# Side-chain swaps in a nanobody against a RelE/ParE toxin

The target is a type II toxin-antitoxin system RelE/ParE family toxin from Adlercreutzia.

Target sequence: MKYTLEFYETETGSCPVADFLISLPAKARRKATTYFEVLEEGGPNLREPYTKHLRDGLYELRCQCGQDTMRFIFFYFENRIIAATNGFREKTRKTPARELRLADERRKDYVRRYSNEA

Starting nanobody, numbered sequentially along the chain: EVQLVESGGGLVQAGGSLRLSCAASGFALSNYFMDWYRQAPGKQRVVVASIGTKGFGLYSNSVKGRFTISRDNAKNTVYLQMNSLKPEDTAVYYCAALDQLGLSEGEIRYWGQGTQVTVSS

Predicted complex (target, then binder):
């Protein structure tokens, strides 16, 4: 099955994750974009250390940038991969509860909107 | 020797469309991330679209849904299709190749000369 990567969009068309990526310095943007391209190509076959299952179908993409790791939360919907949060960095490897809640809220919103089109 | 040459700019009325081209010579575009930047009068140059080596496109919020970046590696060219143009899109548009090795501290390796886009109200 071939997957297509999308960035979560609000009802008004704002796209926080894409806006975040385009705002990065060129080197960081290139690195993050490469990881998203690899994720789109590999889909569920891409595993640790590149992706990690968090909980309830939420996953974390880990973009290694030197000594730091920039992390994004994503989920699957049908044949789509939906990037749900901006990149975040933490001293620990724990995923902040705020980012998990945001991703879950955005997933619920996404599924609600796109399920009504079925 | 090594060049990025933009073309396709011009004067267009609001609501119109333009297609910019950025032809590379002296190096293979396929190995570079490519950006379109723009610089409005009196403002700093800002990125509006970026495309990865496998074609993954990114857009600033100001152009999302209206502009489409694409690449044709066989023609060594990157394009920016600009639809639903607005007066605030008026700027000099630059094509840029992102450094693979960070020779300029991870900044842009090559810049084009720019092409003027003017959108009249």
């Amino acid at each position: 099955m071939k997957y297509t990567l999308e960035f979560y969009e609000t009802e008004t068309g704002s796209c926080p994750v894409a806006d975040f990526l385009i705002s990065l310095p060129a080197k960081a943007r290139r690195k993050a974009t490469t990881y998203f391209e690899v994720l789109e190509e590999g889909g569920p076959n891409l595993r640790e250390p590149y992706t990690k299952h968090l909980r309830d179908g939420l996953y974390e993409l880990r973009c290694q940038c030197g000594q730091d790791t920039m992390r994004f939360i994503f989920f699957y919907f049908e044949n789509r991969i939906i990037a749900a949060t901006n990149g975040f960095r933490e001293k620990t490897r724990k995923t902040p509860a705020r980012e998990l809640r945001l991703a879950d809220e955005r997933r619920k919103d996404y599924v609600r909107r796109y399920s009504n089109e079925a | 020797e090594v060049q990025l040459v933009e073309s396709g700019g011009g004067l267009v009325q609001a609501g119109g469309s333009l297609r910019l081209s950025c032809a590379a010579s002296g190096f293979a575009l396929s190995n570079y991330f490519m950006d379109w930047y723009r610089q409005a009068p009196g403002k700093q140059r800002v990125v509006v679209a970026s495309i990865g080596t496998k074609g993954f496109g990114l857009y600033s919020n100001s152009v999302k849904g209206r502009f489409t970046i694409s690449r044709d590696n066989a023609k060594n060219t990157v394009y920016l299709q600009m639809n639903s143009l607005k007066p605030e899109d008026t700027a000099v548009y630059y094509c840029a190749a992102l450094d693979q090795l960070g020779l300029s501290e991870g900044e842009i390796r090559y810049w084009g000369q720019g092409t003027q886009v003017t959108v009249s109200s």

All structures and binding effects described here are computed predictions, not laboratory measurements.

## 1. Thr53→Arg + Phe56→Met

In the binder's CDR2 loop, Thr53 grazes target Glu37, while Phe56 rests against Leu5, Phe7, Thr33 and Glu37, with a backbone hydrogen bond to the last. What do arginine and methionine do here?

Prediction: The variant is predicted to bind far worse than the starting design, which remains the parent. No reliable binding position emerges, and neither swap can be blamed alone.

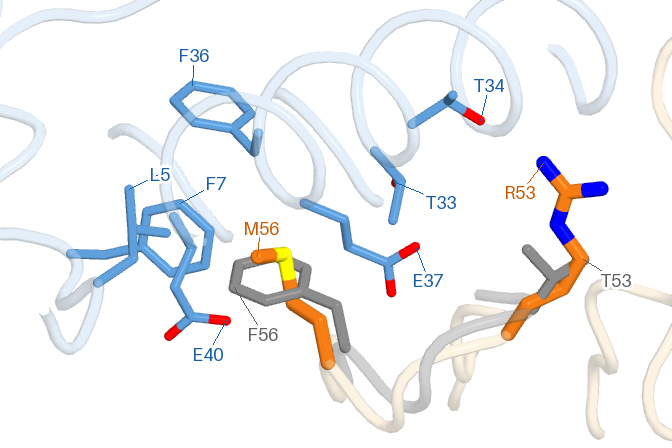
Thr53→Arg + Phe56→Met near target Leu5, Phe7 and Glu37, with old side chains gray, new ones orange and target residues blue. Here and below, any dashes link polar atoms that lie close in one sampled model; the text goes by what most predictions agree on, which may be fewer bonds.

## 2. Leu98→Tyr

Leu98, in CDR3, lies against target Ala26 and Arg30. Does an aromatic ring change anything?

Prediction: Modelled binding is about the same, so the parent stays. Tyr98 touches the same residues, suggesting room for a ring but no reward for it.

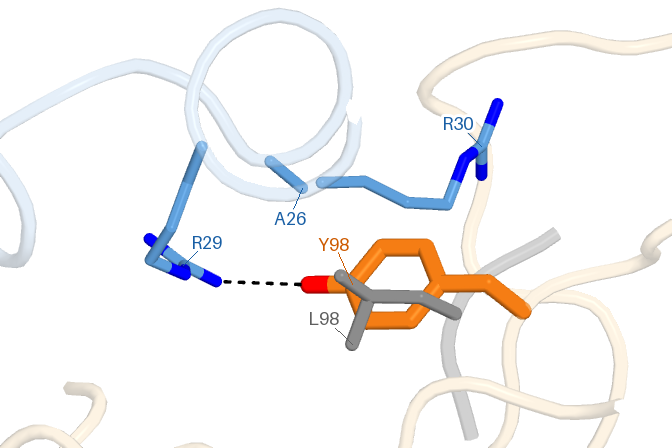
Leu98→Tyr beside target Ala26, Arg29 and Arg30.

## 3. Asp35→Asn + Leu98→Gln

Asp35 of CDR1 forms a salt bridge with target Arg29, and binder Leu98 meets Ala26 and Arg30. What if both become neutral amides?

Prediction: Little change in binding is expected, and neither swap is kept. Asn35 hydrogen-bonds to Arg29, perhaps compensating for the salt bridge, while Gln98 retains leucine's partners.

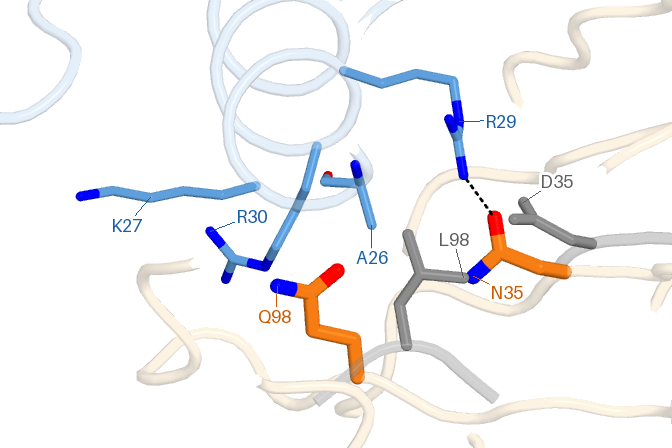
Asp35→Asn + Leu98→Gln with target Ala26, Arg29 and Arg30.

## 4. Asp35→Ser + Leu58→Gly

Binder Asp35 pairs with target Arg29, and CDR2's Leu58 nestles against Phe7, Leu21 and that same arginine. How does shrinking both play out?

Prediction: Far worse binding is predicted, and the nanobody cannot be placed with confidence. Removing a hydrophobic side chain and a charge partner together probably leaves too little to hold this patch.

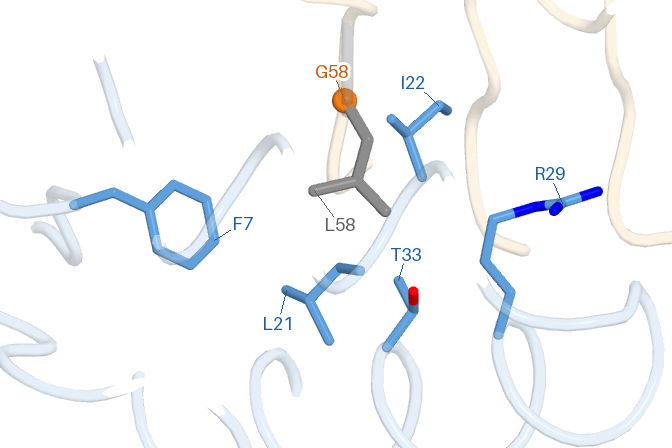
Leu58→Gly, overlaid on the parent's pose, near target Phe7, Leu21 and Arg29.

## 5. Ile108→Ser

Ile108 in CDR3 only brushes target Ala26. Will a small polar side chain matter?

Prediction: This variant is predicted to bind better and becomes the parent. Ser108 has no consistent target partner in this model, so direct contacts do not explain the gain.

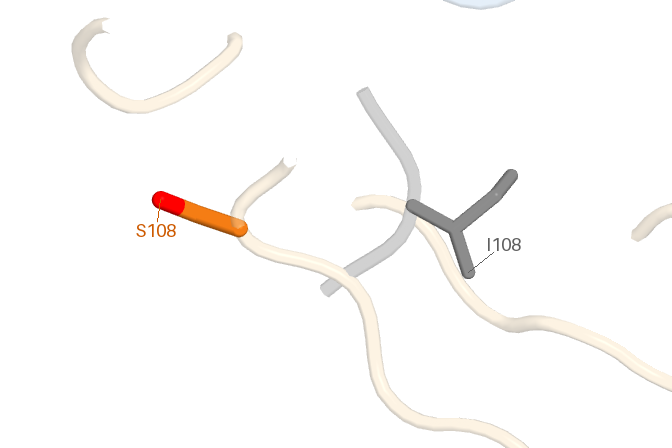
Ile108→Ser, with the old binder overlaid on the new pose and no target residue near enough to draw.

## 6. Leu103→Tyr

CDR3's Leu103 skims target Lys27 and Arg30. What does tyrosine make of this position?

Prediction: Computed binding hardly moves, and leucine stays. Tyr103 makes no lasting contact, as might be expected at the interface's edge.

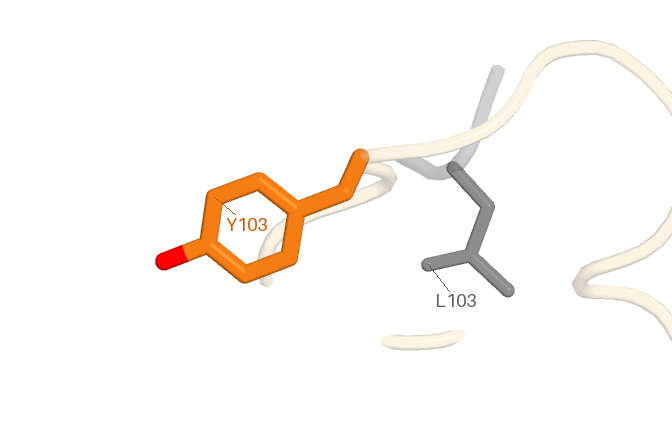
Leu103→Tyr, with no target residue within drawing range.

## 7. Thr53→Asn + Leu98→Ile

Binder Thr53 just reaches target Glu37, and Leu98 now lies along target Ala26, Lys27 and Arg30. How do an amide and a leucine isomer fare?

Prediction: The pair is predicted to bind worse and is dropped. Asn53 gains a backbone hydrogen bond to Glu37, but binder Phe56 loses its own, and binder Lys64 loses a salt bridge to Glu9. Ile98 keeps only Arg30. Branching close to the backbone may fit poorly there, though that swap is not isolated.

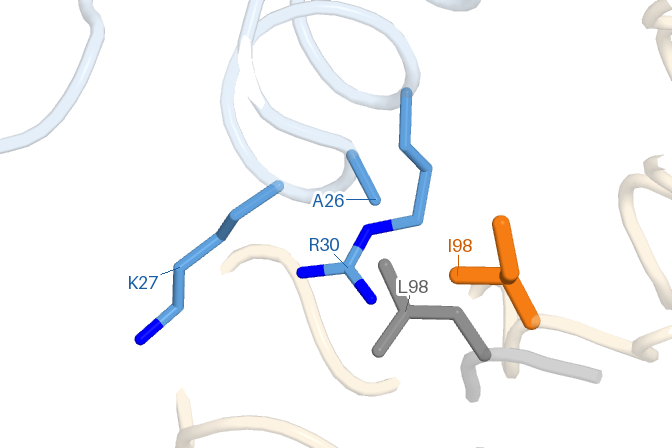
Leu98→Ile next to target Ala26, Lys27 and Arg30.

## 8. Gly102→Tyr + Ser104→Met

In CDR3, Gly102 lightly touches target Lys27 and Arg30, and Ser104 makes a backbone hydrogen bond to Lys27. What follows when both grow?

Prediction: Binding is predicted to be worse, leaving the parent in place. Tyr102 merely grazes Arg30, and Met104 loses hold of the target. The added bulk may shift the loop away from Lys27.

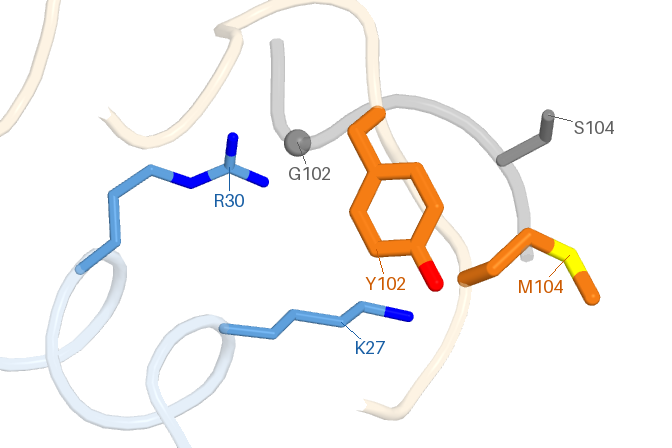
Gly102→Tyr + Ser104→Met near target Lys27 and Arg30.

## 9. Phe56→Leu

The parent's Phe56 contacts target Leu5, Phe7, Thr33, Phe36 and Glu37. What happens when its ring gives way to leucine?

Prediction: The nanobody is predicted to bind better, and Leu56 joins Ser108 in the parent. It keeps all those partners except Phe36, along with the backbone hydrogen bond to Glu37. A smaller hydrophobic group may settle more easily into this largely nonpolar patch.

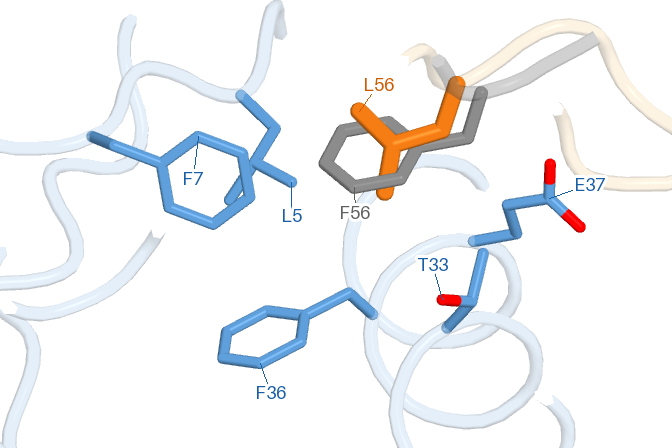
Phe56→Leu among target Leu5, Phe7, Thr33, Phe36 and Glu37.

## 10. Leu56→Asp

Binder Leu56 sits between the target's strand residues Leu5 and Phe7 and helix residues Thr33 and Glu37. How does aspartate, similar in shape but charged, compare?

Prediction: It is predicted to bind far worse, so leucine remains. Asp56 holds no stable contact, and binder Leu58 loses Phe7. Burying a negative charge among nonpolar groups, beside Glu37, is probably costly.

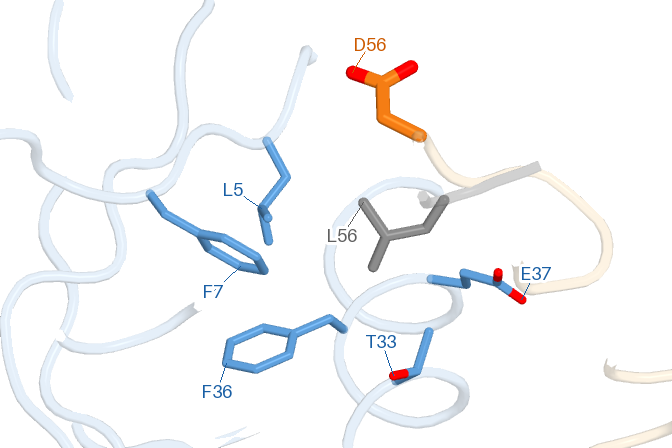
Leu56→Asp with target Leu5, Phe7 and Glu37.

## 11. Phe33→Val + Ser50→Tyr

Phe33 in CDR1 covers target Arg29, Arg30 and Thr33, while Ser50 in CDR2 hydrogen-bonds to Arg29. What if one position loses a ring and the other gains one?

Prediction: Predicted binding is far worse, and the parent stands. Val33 reaches only Arg30. Tyr50 lies against Arg29 and hydrogen-bonds to Thr33, but binder Lys54 and Gly55 lose their backbone hydrogen bonds to Glu37. Lost coverage of the helix, a displaced CDR2 or both could be responsible.

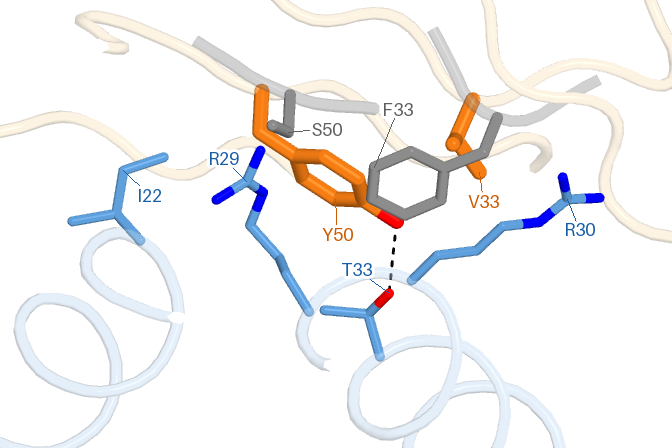
Phe33→Val + Ser50→Tyr beside target Arg29, Arg30 and Thr33.

## 12. Thr53→Val + Gly102→Asp

Binder Thr53 and Gly102 make only glancing contact with target Glu37 and Arg30, respectively. What comes of removing a hydroxyl and adding a negative charge?

Prediction: Better binding is predicted, and both swaps enter the parent. Val53 still only brushes Glu37, whereas Asp102 forms a salt bridge with target Lys27 and a backbone hydrogen bond to Arg30. Binder Ser104 also gains a hydrogen bond to Lys27. Charge pairing is a plausible cause, although valine may contribute.

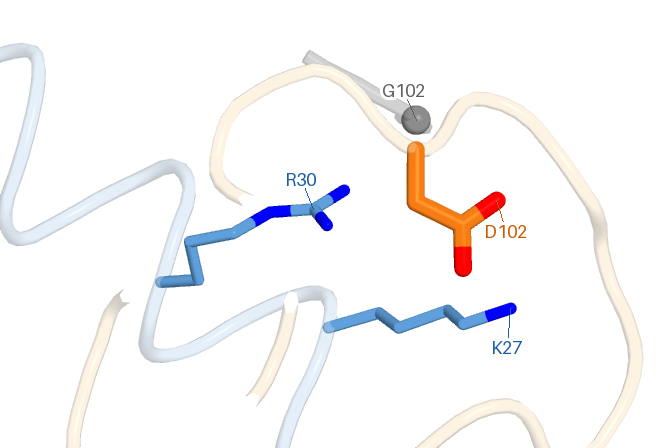
Gly102→Asp near target Lys27 and Arg30.

## 13. Gly52→Ala + Leu98→Ile

CDR2's Gly52 skirts target Thr33 and Glu37, while binder Leu98 rests on Ala26, Lys27 and Arg30. What is the effect of adding one methyl group and moving another?

Prediction: The variant is predicted to bind far worse and is set aside. Ala52 presses on Glu37, and Ile98 again keeps only Arg30. Binder Phe33 loses Thr33, and binder Gln100 loses its hydrogen bond to Thr34. Alanine may crowd a close approach to the helix, compounding a poor isoleucine fit.

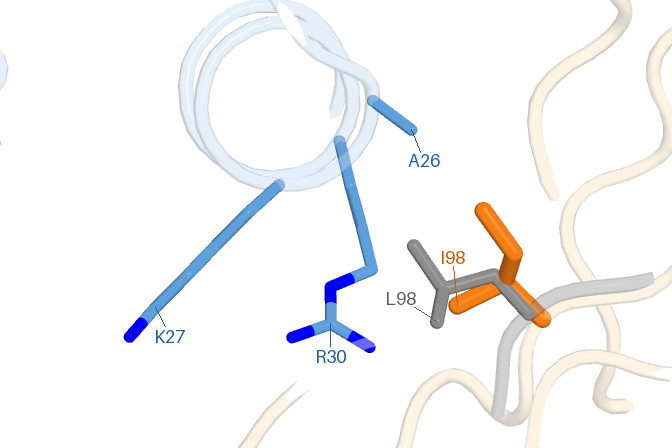
Leu98→Ile alongside target Ala26, Lys27 and Arg30.

## 14. Phe33→Ile + Leu58→Gly

Binder Phe33 spans target Arg29, Arg30 and Thr33, and binder Leu58 meets Phe7, Leu21 and Arg29. How do isoleucine and glycine serve instead?

Prediction: Modelled binding is far worse, with no trustworthy placement on the target. Both variants containing Gly58 end this way, which suggests that Leu58 matters, though it is never swapped alone.

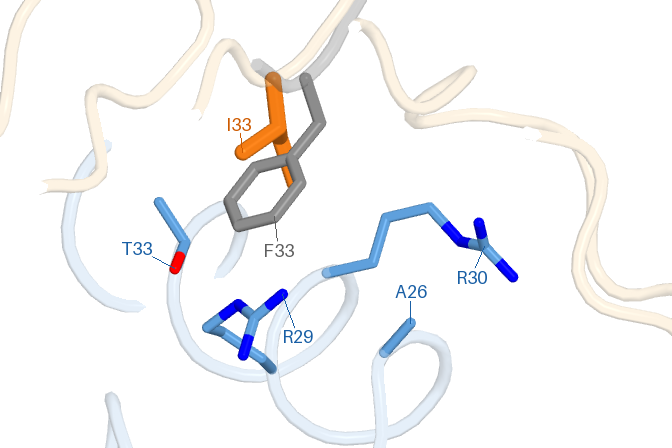
Phe33→Ile near target Arg29, Arg30 and Thr33.

## 15. Leu103→Glu

In the current parent, Leu103 has no regular target partner. Does glutamate make a difference?

Prediction: The variant is predicted to bind about as well as the parent and is not kept. Glu103 forms a salt bridge with target Lys31, while binder Leu98 loses Ala26. A peripheral charge pair may gain little over contact with water.

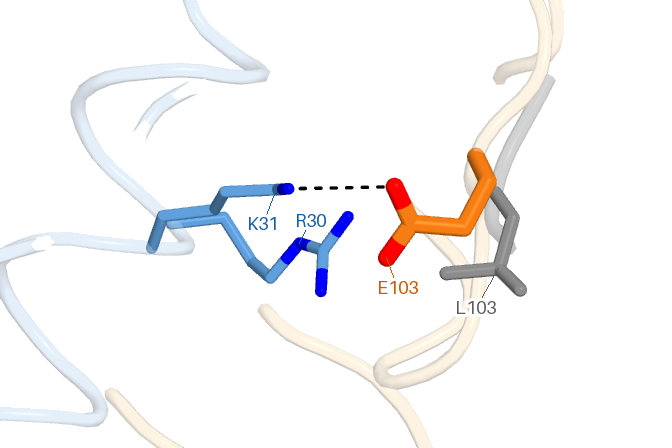
Leu103→Glu with target Arg30 and Lys31.

## 16. Phe33→Gln + Asp102→Trp

Binder Phe33 lies over target Arg29, Arg30 and Thr33, while binder Asp102 bonds to Lys27 and Arg30. Where do an amide and a large ring lead?

Prediction: Worse binding is predicted, so the parent is retained. Gln33 touches only Arg30, Trp102 gives up the salt bridge, and binder Ser50 loses its hydrogen bond to Arg29. Either swap could account for the decline.

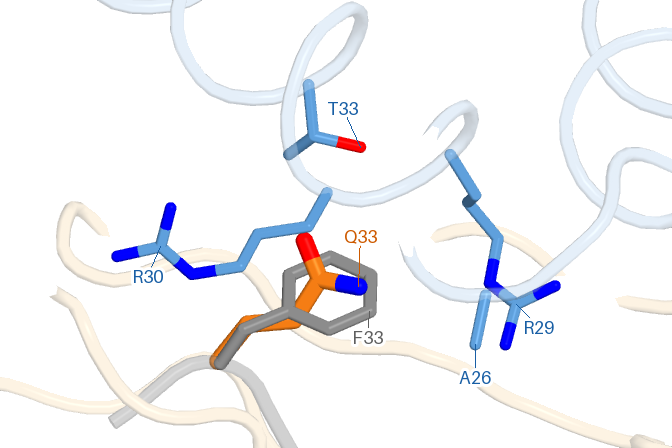
Phe33→Gln beside target Arg29, Arg30 and Thr33.

## What the predictions favor

The best design is variant 12, carrying Thr53→Val + Phe56→Leu + Gly102→Asp + Ile108→Ser. It is predicted to bind far better than the start, with a confidently modelled interface.

Final sequence: EVQLVESGGGLVQAGGSLRLSCAASGFALSNYFMDWYRQAPGKQRVVVASIGVKGLGLYSNSVKGRFTISRDNAKNTVYLQMNSLKPEDTAVYYCAALDQLDLSEGESRYWGQGTQVTVSS

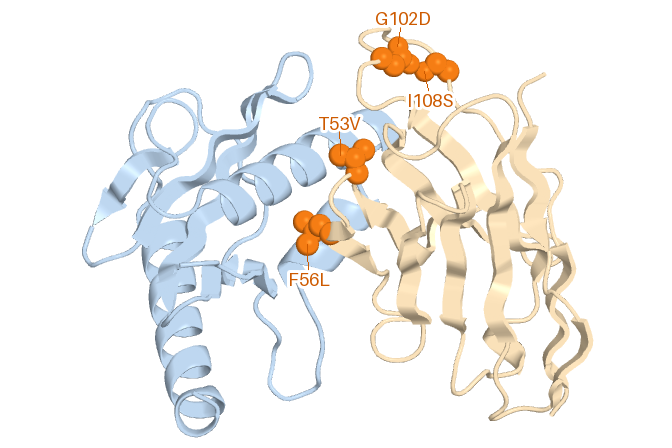
The final complex, with the target pale blue, the binder pale orange and side chains that differ from the start as orange spheres.

The predictions favor hydrophobic side chains at binder positions 56 and 58, facing target Leu5, Phe7 and Leu21, with leucine preferred over phenylalanine at 56. Nearby, binder residues 54 to 56 hold target Glu37 through backbone hydrogen bonds.

The target's basic helix appears to want both nonpolar cover and polar partners. Binder Phe33 and Leu98 supply the cover, although 98 also accepts tyrosine or, alongside Asn35, glutamine. Binder Asp35, Tyr37 and Ser50 bond to target Arg29, while Asp102, Ser104 and, in the final model, Ser108 engage target Lys27. Position 103 seems to matter little.

The clearest thing to avoid is aspartate at 56. Paired swaps also argue, less directly, against stripping Leu58, replacing the ring at 33, placing isoleucine at 98, enlarging 50 or 52, and putting bulky groups at 102 or 104.